User: Which surface of the DUF4406 domain-containing protein does this nanobody cover?

Target: MKRIYLAGPMTGLPDFNYPAFHAEAARLRQLGYHVENPAENPAPACGTWAGYMRLALVQLVTCDSIALLPGWIHSKGARLEFTVAKNLGMRAIDASQITEPARAAA

Starting binder: EVQLVESGGGLVQPGGSLTLSCAASGFKFIPDDEAWYRQAPGKKRELVAGVDKSGVTFYMDSVKGRFTISRDNAKNSVYLQMNSLRAEDTAVYYCAASEDDDSGPSYWGQGTLVTVSS

The predicted pose of the binder on its target:
Amino acid sequence: MKRIYLAGPMTGLPDFNYPAFHAEAARLRQLGYHVENPAENPAPACGTWAGYMRLALVQLVTCDSIALLPGWIHSKGARLEFTVAKNLGMRAIDASQITEPARAAA
Amino acid sequence: EVQLVESGGGLVQPGGSLTLSCAASGFKFIPDDEAWYRQAPGKKRELVAGVDKSGVTFYMDSVKGRFTISRDNAKNSVYLQMNSLRAEDTAVYYCAASEDDDSGPSYWGQGTLVTVSS
Repeated sequence: MKRIYLAGPMTGLPDFNYPAFHAEAARLRQLGYHVENPAENPAPACGTWAGYMRLALVQLVTCDSIALLPGWIHSKGARLEFTVAKNLGMRAIDASQITEPARAAA
Repeated sequence: EVQLVESGGGLVQPGGSLTLSCAASGFKFIPDDEAWYRQAPGKKRELVAGVDKSGVTFYMDSVKGRFTISRDNAKNSVYLQMNSLRAEDTAVYYCAASEDDDSGPSYWGQGTLVTVSS
């Protein structure tokens, strides 16, 4: 089973782009993947970008793959997550390209 | 008011090189990020490379080691140096820019065609 982290833009988009994150997480979970969706994280006590990023990075490092939502390159947070993922040898893929059920690979 | 204009596309043989340019006008300040995308016939537009306003660069695996993105803030321009071109690199290349972090691309150029063919 693959463990996937979702990355993409949030702060500058309507509803923090949460609908896009939740829809993609639901789709990937239906395909059988374990999905870490940072849009599901509780707000950190500090309320800062760094606080959100610390929570997100804890999730990210548990994953074998990073799935990239449209526009991720235009997000400071997603760029940092991508950099970490690549340096950890994680697979990076556009989320929309993940169409095969997880069990099909086994 | 804001305009992005790509140039430098053309026909090139496999193994060849091209430099694409994206000239930006109408911005009040340096964009938060700029990126190159490409779209091959019958395929979805895909990210190729990006650069943030601090000059940190990002590349997709398909082009890493062959393509170099650079930014000249004094000229409001971004460049894509493409080396070791392959047939798979044939596409219309688009420049995109964002005014604010996390907002996604606010502006797109019209595109420049790159054809890699013998």

Advisor: It covers a largely helical patch, where the target's hydrophobic W72, I73 and F82 lie beside H74 and the positively charged K76, R79 and K86. The binder's framework L47 and CDR2 F58 cover the hydrophobic part, aspartates meet the charges, and CDR3 reaches the loop around target T11. Numbering is sequential along each chain, not an antibody scheme. All structures and outcomes here are computed, and none has been measured.

User: What is the verdict on the binder substitution S106V?

Advisor: Beneficial, by prediction. This CDR3 serine has no stable contact, while valine rests against target H74. Covering the ring may outweigh the hydrogen bonds lost from binder S98 to target H74 and binder D102 to target T11. This design becomes the parent sequence, the best so far and the basis for comparison.

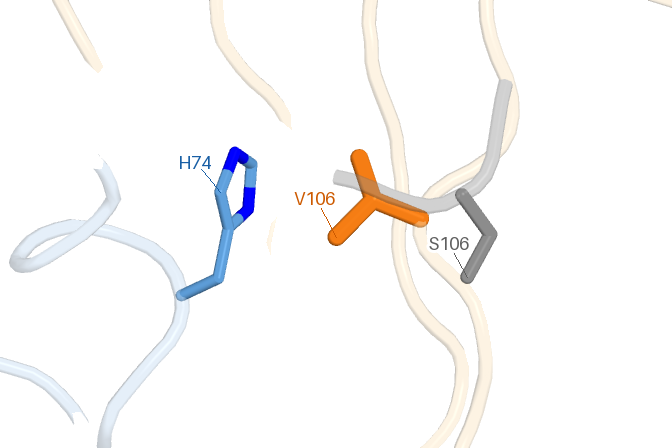
S106V beside target H74, with the old side chain gray, the new one orange and target residues blue. Only one of the repeated predictions is pictured each time, with dashes for its possible hydrogen bonds; the text follows the consensus of the predictions, so the two can differ.

User: Does D33W/F58Y/S98Q hurt or help?

Advisor: It is predicted to hurt badly. In the parent, CDR1 D33 hydrogen-bonds to target H74 and pairs with R79. Tryptophan may be too bulky there, but the design has no reliable pose, so no single substitution can be blamed.

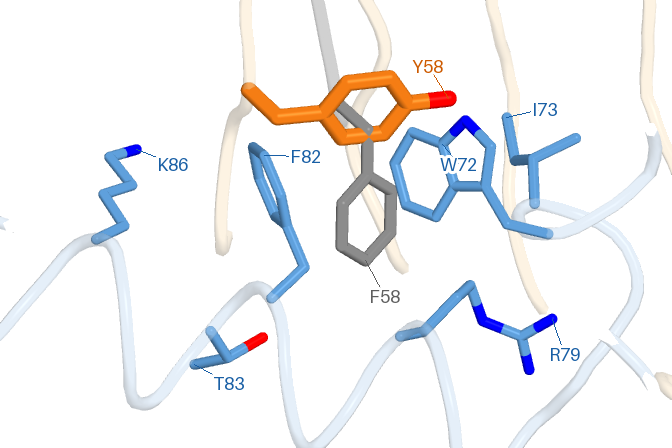
F58Y among target W72, I73, R79 and F82.

User: Claim: D32Y/S54D/V106A binds better than the parent sequence. Agree or disagree?

Advisor: Disagree; predicted binding is far worse. The design removes CDR1 D32, which forms a salt bridge with target R79, and shortens the valine against H74. CDR2 S54 has no lasting contact to lose. Without a dependable pose, the cause stays uncertain.

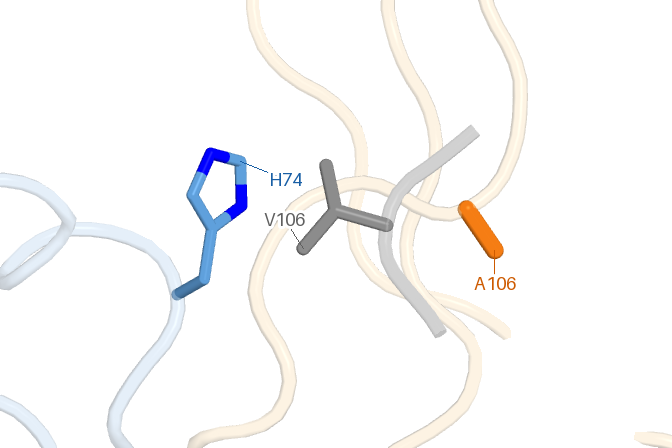
V106A beside target H74.

User: What is the expected effect of D33R/Y59L/D101E?

Advisor: It is expected to diminish binding greatly. No convincing pose emerges. Arginine at binder position 33 could repel target R79, the aspartate's former partner, though the design also alters binder D101, against target K76, and Y59, which grazes target F82.

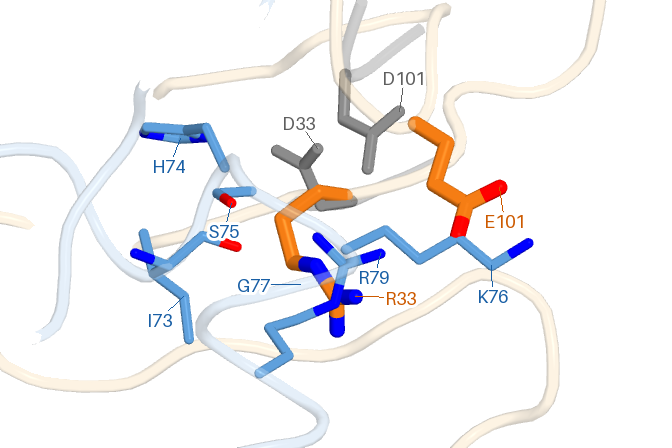
D101E and D33R overlaid on the parent's pose, near target H74, K76 and R79.

User: Would D33I/S103P disrupt binding?

Advisor: No, it enhances predicted binding. Isoleucine trades the aspartate's polar bonds for packing against target I73, H74 and R79, while the CDR3 proline settles against target G12. Binder S98 regains its hydrogen bond to target H74, and binder D100 pairs with target K76. Hydrophobic contact and a stiffer loop may both contribute. This becomes the parent sequence.

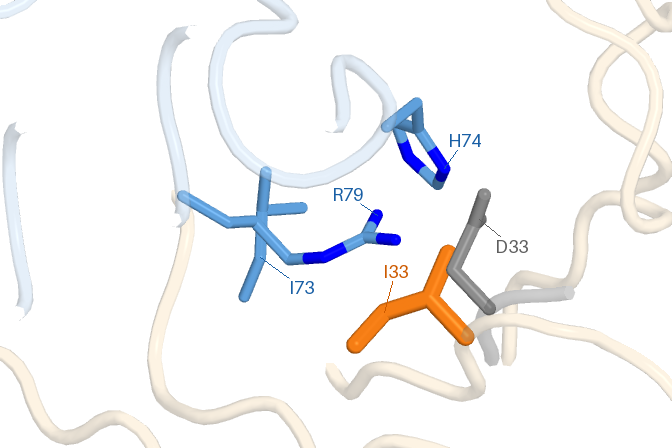
D33I among target I73, H74 and R79.

User: What is the verdict on I33F/G50F/P103N?

Advisor: Strongly detrimental in the prediction. Both new phenylalanines reach target I73 and R79, and the asparagine makes a backbone bond to H74. However, the binder shifts, its Y37 losing a hydrogen bond to target H74 and its F58 leaving target I73. Two added rings may overcrowd this area.

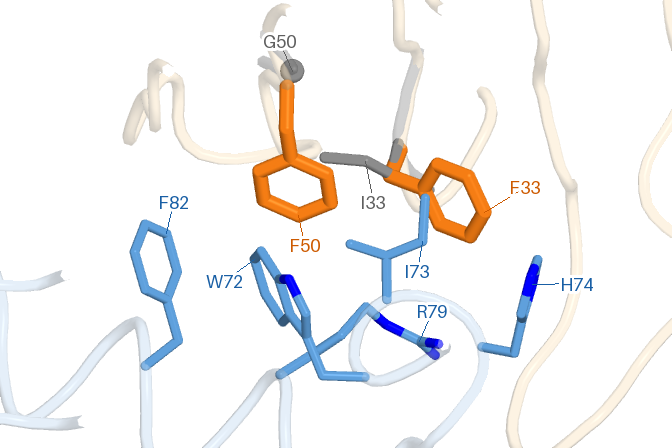
I33F and G50F near target W72, I73 and R79, with the parent overlaid on the new pose.

User: Does D32Y/S98L/D100E hurt or help?

Advisor: It hurts predicted binding severely. Tyrosine gives up the salt bridge to target R79, although the CDR3 glutamate forms one. Leucine lies against target H74, which loses its hydrogen bonds from binder S98 and Y37. These contacts do not single out a cause.

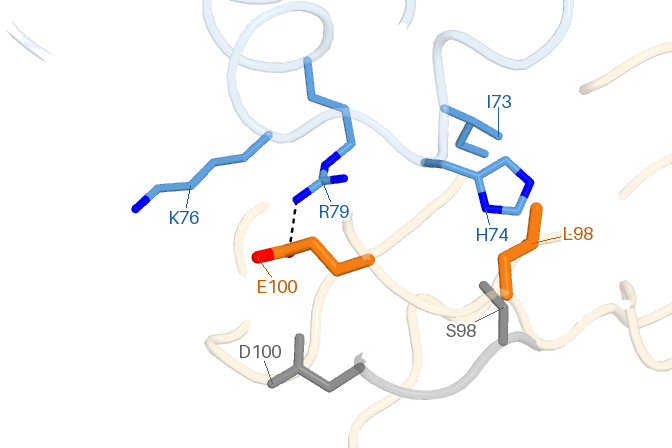
D100E and S98L near target H74, K76 and R79, with the parent overlaid on the new pose.

User: Claim: S98L/E99K beats the parent sequence. Agree or disagree?

Advisor: Disagree; it is predicted to bind worse. Leucine again replaces a hydrogen bond to target H74 with packing, and lysine only brushes that residue. Binder I33 loses target I73 and H74, while binder D100 replaces D32 as the partner of target R79. Added positive charge may also suit this basic surface poorly.

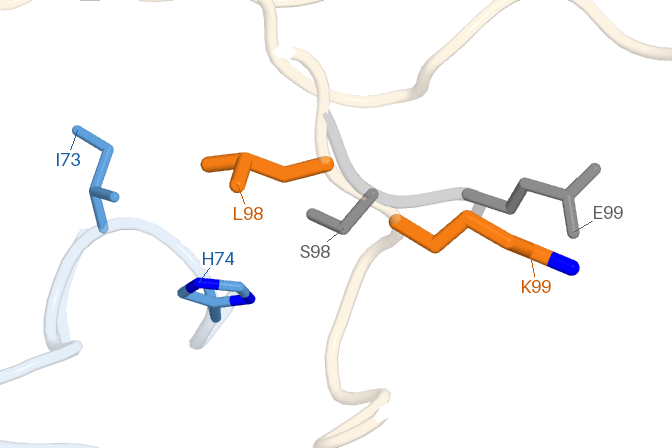
S98L and E99K near target I73 and H74.

User: What effect is expected from D100E/G104E?

Advisor: Essentially no effect on binding is expected. Binder position 100 loses its salt bridge to target K76, while E104 reaches target L13, a contact glycine lacks. The two may offset each other, and the parent sequence stays.

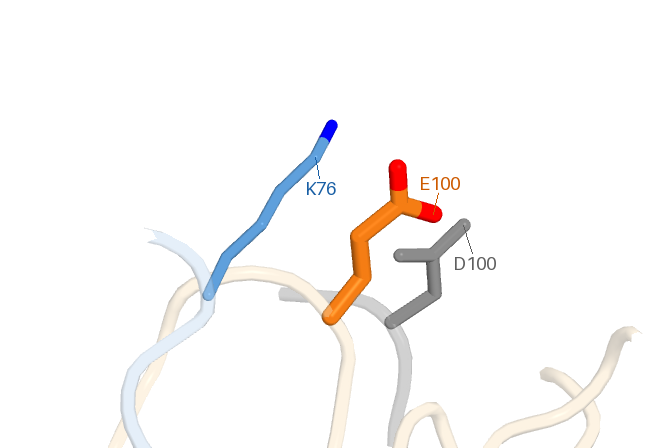
D100E beside target K76.

User: Would S98G/P103T disrupt binding?

Advisor: No, predicted binding looks undisturbed. Glycine drops the hydrogen bond to target H74, and the salt bridge to K76 also goes. Threonine touches target T11 as well as G12, perhaps compensating. Neither substitution is kept.

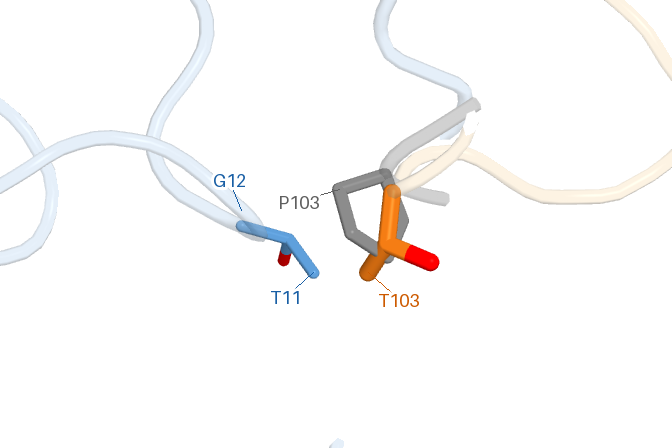
P103T beside target T11 and G12.

User: What is the verdict on D32Y/S98H/D102H?

Advisor: Detrimental, as modelled. Packing replaces both the salt bridge from binder D32 to target R79 and the hydrogen bond from binder S98 to target H74. Binder H102 finds no steady partner, and the bridge to target K76 disappears. Removing two acids plausibly weakens attraction to this positive patch.

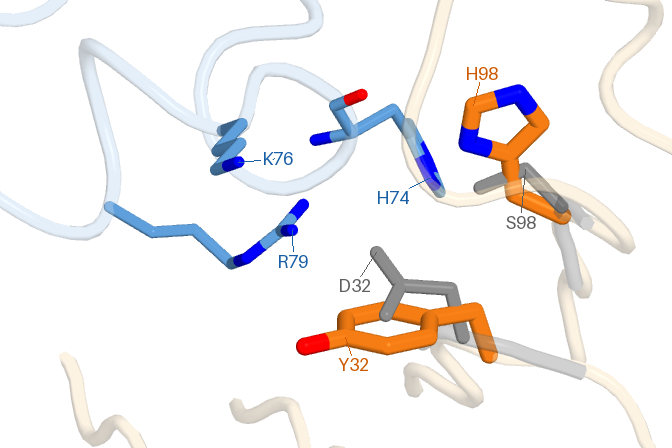
D32Y and S98H near target H74, K76 and R79.

User: Does D100N/D102E hurt or help?

Advisor: Neither, by prediction. Neutral asparagine loses the salt bridge to target K76, but the longer glutamate at binder position 102 reaches target S75 and K76, hydrogen-bonding to the latter's backbone. This looks like an even trade, and the parent sequence stays.

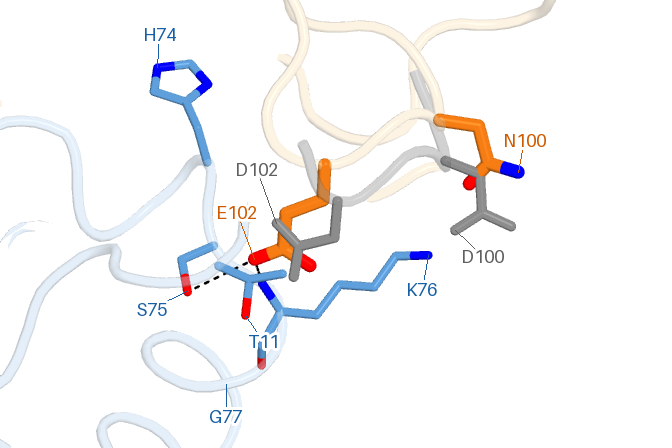
D102E and D100N near target S75 and K76.

User: Claim: F58V/D102W/V106S improves on the parent sequence. Agree or disagree?

Advisor: Disagree; computed binding is far worse. Valine at binder position 58 keeps target W72, I73 and F82 but loses R79, and tryptophan only skims T11 and G12. Restoring serine at binder position 106 undoes the earlier favorable packing on target H74, which probably accounts for part of the loss.

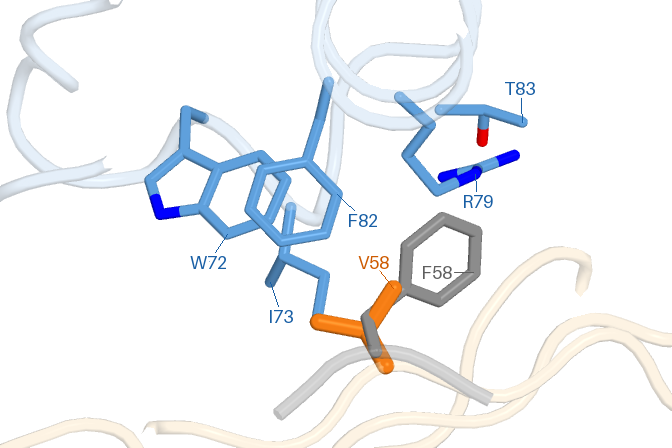
F58V among target W72, I73, R79 and F82.

User: What is the expected effect of F58R/D100P/D102I?

Advisor: Binding is expected to fall sharply. The design puts a charge where phenylalanine covers the target's hydrophobic patch and removes two CDR3 acids, including the partner of target K76. Either could matter, but there is no trustworthy pose to inspect.

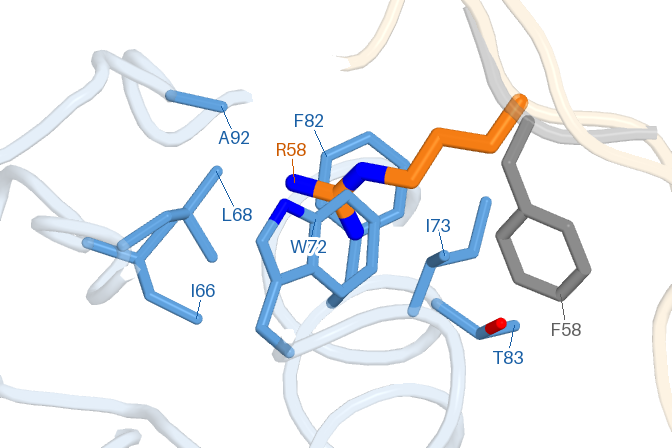
F58R overlaid on the parent's pose, near target W72, I73 and F82.

User: Would S98L/D100E/P105S disrupt binding?

Advisor: No, it is predicted to enhance binding. Leucine rests on target H74, glutamate lies along K76 and pairs with R79, and serine just grazes H74. Binder E99 gains a backbone hydrogen bond to target H74 and binder D61 reaches target A92, although binder D32 and Y37 lose their bonds.

S98L/D100E fares far worse alongside D32Y, so context matters. Removing the proline may let CDR3 settle differently, but P105S is never tested alone. This becomes the parent sequence.

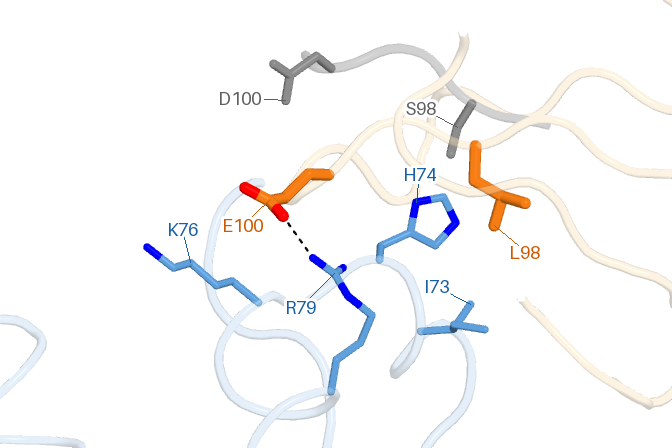
D100E and S98L near target H74, K76 and R79, with the previous parent overlaid on the new pose.

User: What is the verdict on L98M/D101W?

Advisor: Highly detrimental, by prediction. Methionine still touches target H74. Binder D101 contacts target T11 and bonds to the backbones of H74 and K76, whereas tryptophan merely leans on K76. Losing that compact polar anchor is a likely cause, though the two substitutions are not separated.

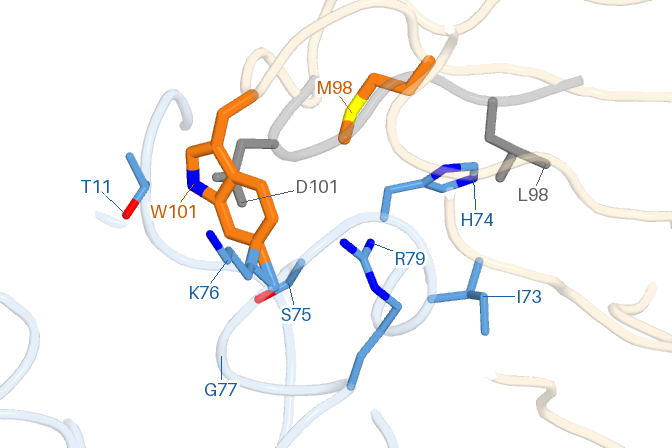
D101W and L98M near target T11, H74 and K76.

User: Does L98G/S105A hurt or help?

Advisor: Neither; predicted binding is about level. Both positions lose contact with target H74, wholly or nearly, but binder I33 and V106 now pack against it. Neighbors can apparently share the job of covering that ring. The parent sequence stays.

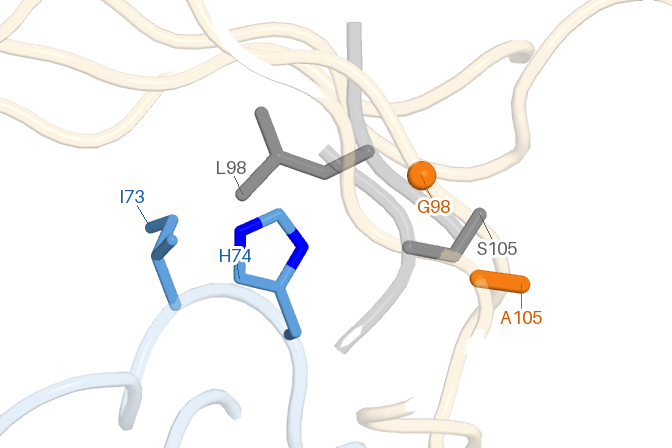
L98G and S105A near target I73 and H74.

User: Claim: F58Y/Y59R is a better binder than the parent sequence. Agree or disagree?

Advisor: Disagree; it is predicted to be about equal and is not kept. Tyrosine holds target R79 and F82 while losing I73, and arginine, like its predecessor, hardly reaches F82. This tolerance suggests F58Y alone does not explain the D33W/F58Y/S98Q result, though the parent differs.

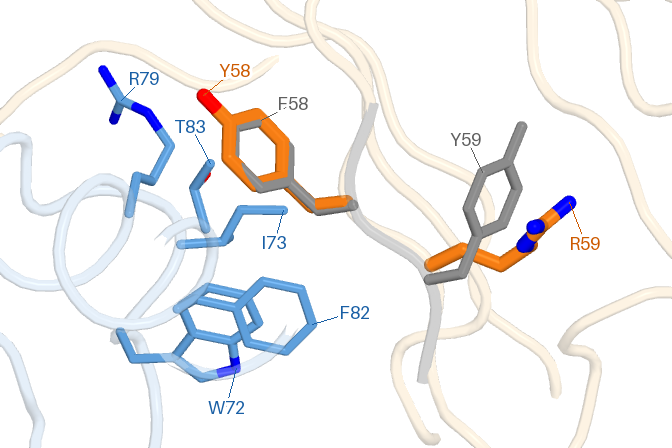
F58Y and Y59R near target I73, R79 and F82.

User: What effect is expected from Y59A/E100N?

Advisor: Much weaker binding is expected. No credible pose forms. Asparagine removes the charge that pairs with target R79, while alanine removes a ring with little target contact that might support the binder's own structure. Asparagine at binder position 100 is tolerated earlier alongside D102E, so any need for that acid seems to depend on context.

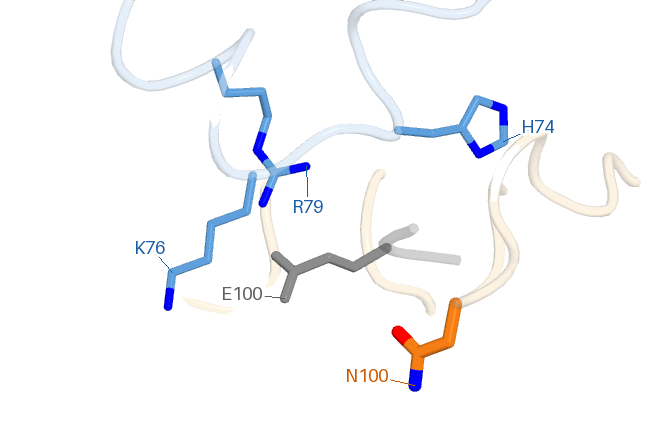
E100N overlaid on the parent's pose, near target H74, K76 and R79.

User: Which design is best overall?

Advisor: The one carrying D33I/S98L/D100E/S103P/P105S/S106V. It is predicted to bind far better than the start, with a confidently modelled interface.

Final binder: EVQLVESGGGLVQPGGSLTLSCAASGFKFIPDIEAWYRQAPGKKRELVAGVDKSGVTFYMDSVKGRFTISRDNAKNSVYLQMNSLRAEDTAVYYCAALEEDDPGSVYWGQGTLVTVSS

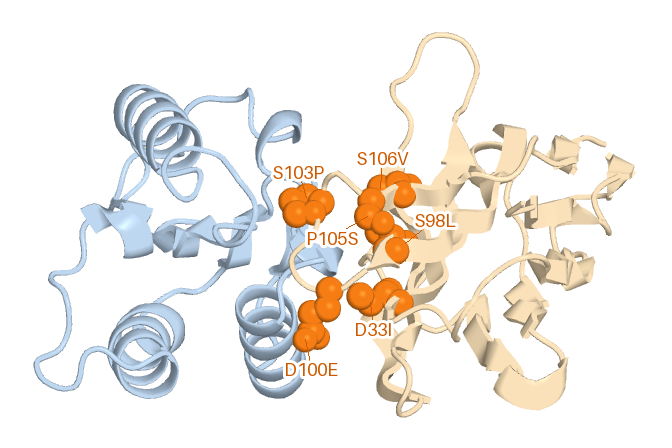
The whole final complex, with the target pale blue, the binder pale orange and side chains that differ from the start as orange spheres.

User: What does this target want from a binder?

Advisor: The predictions favor hydrophobic cover for target W72, I73 and F82, supplied by binder L47, a medium-sized side chain such as isoleucine at 33, and an aromatic ring at 58. They also favor acids facing the target's positive charges: binder D61 at target K86 and binder E100 at target R79.

Target H74 is the hub for CDR3, which packs against it through L98 and P103 and bonds to it through the backbones of E99, D101 and D102. A small polar side chain such as aspartate seems to suit position 101, while 98 and 103 accept alternatives in some combinations. Valine at 106 is the only gain shown in isolation, although its contact does not persist in the final design.

The predictions disfavor designs with bulky rings at binder positions 33, 50 or 101, arginine at 33 or 58, valine at 58, or tyrosine replacing D32. Each warning comes from combined substitutions, so it applies most firmly to those combinations.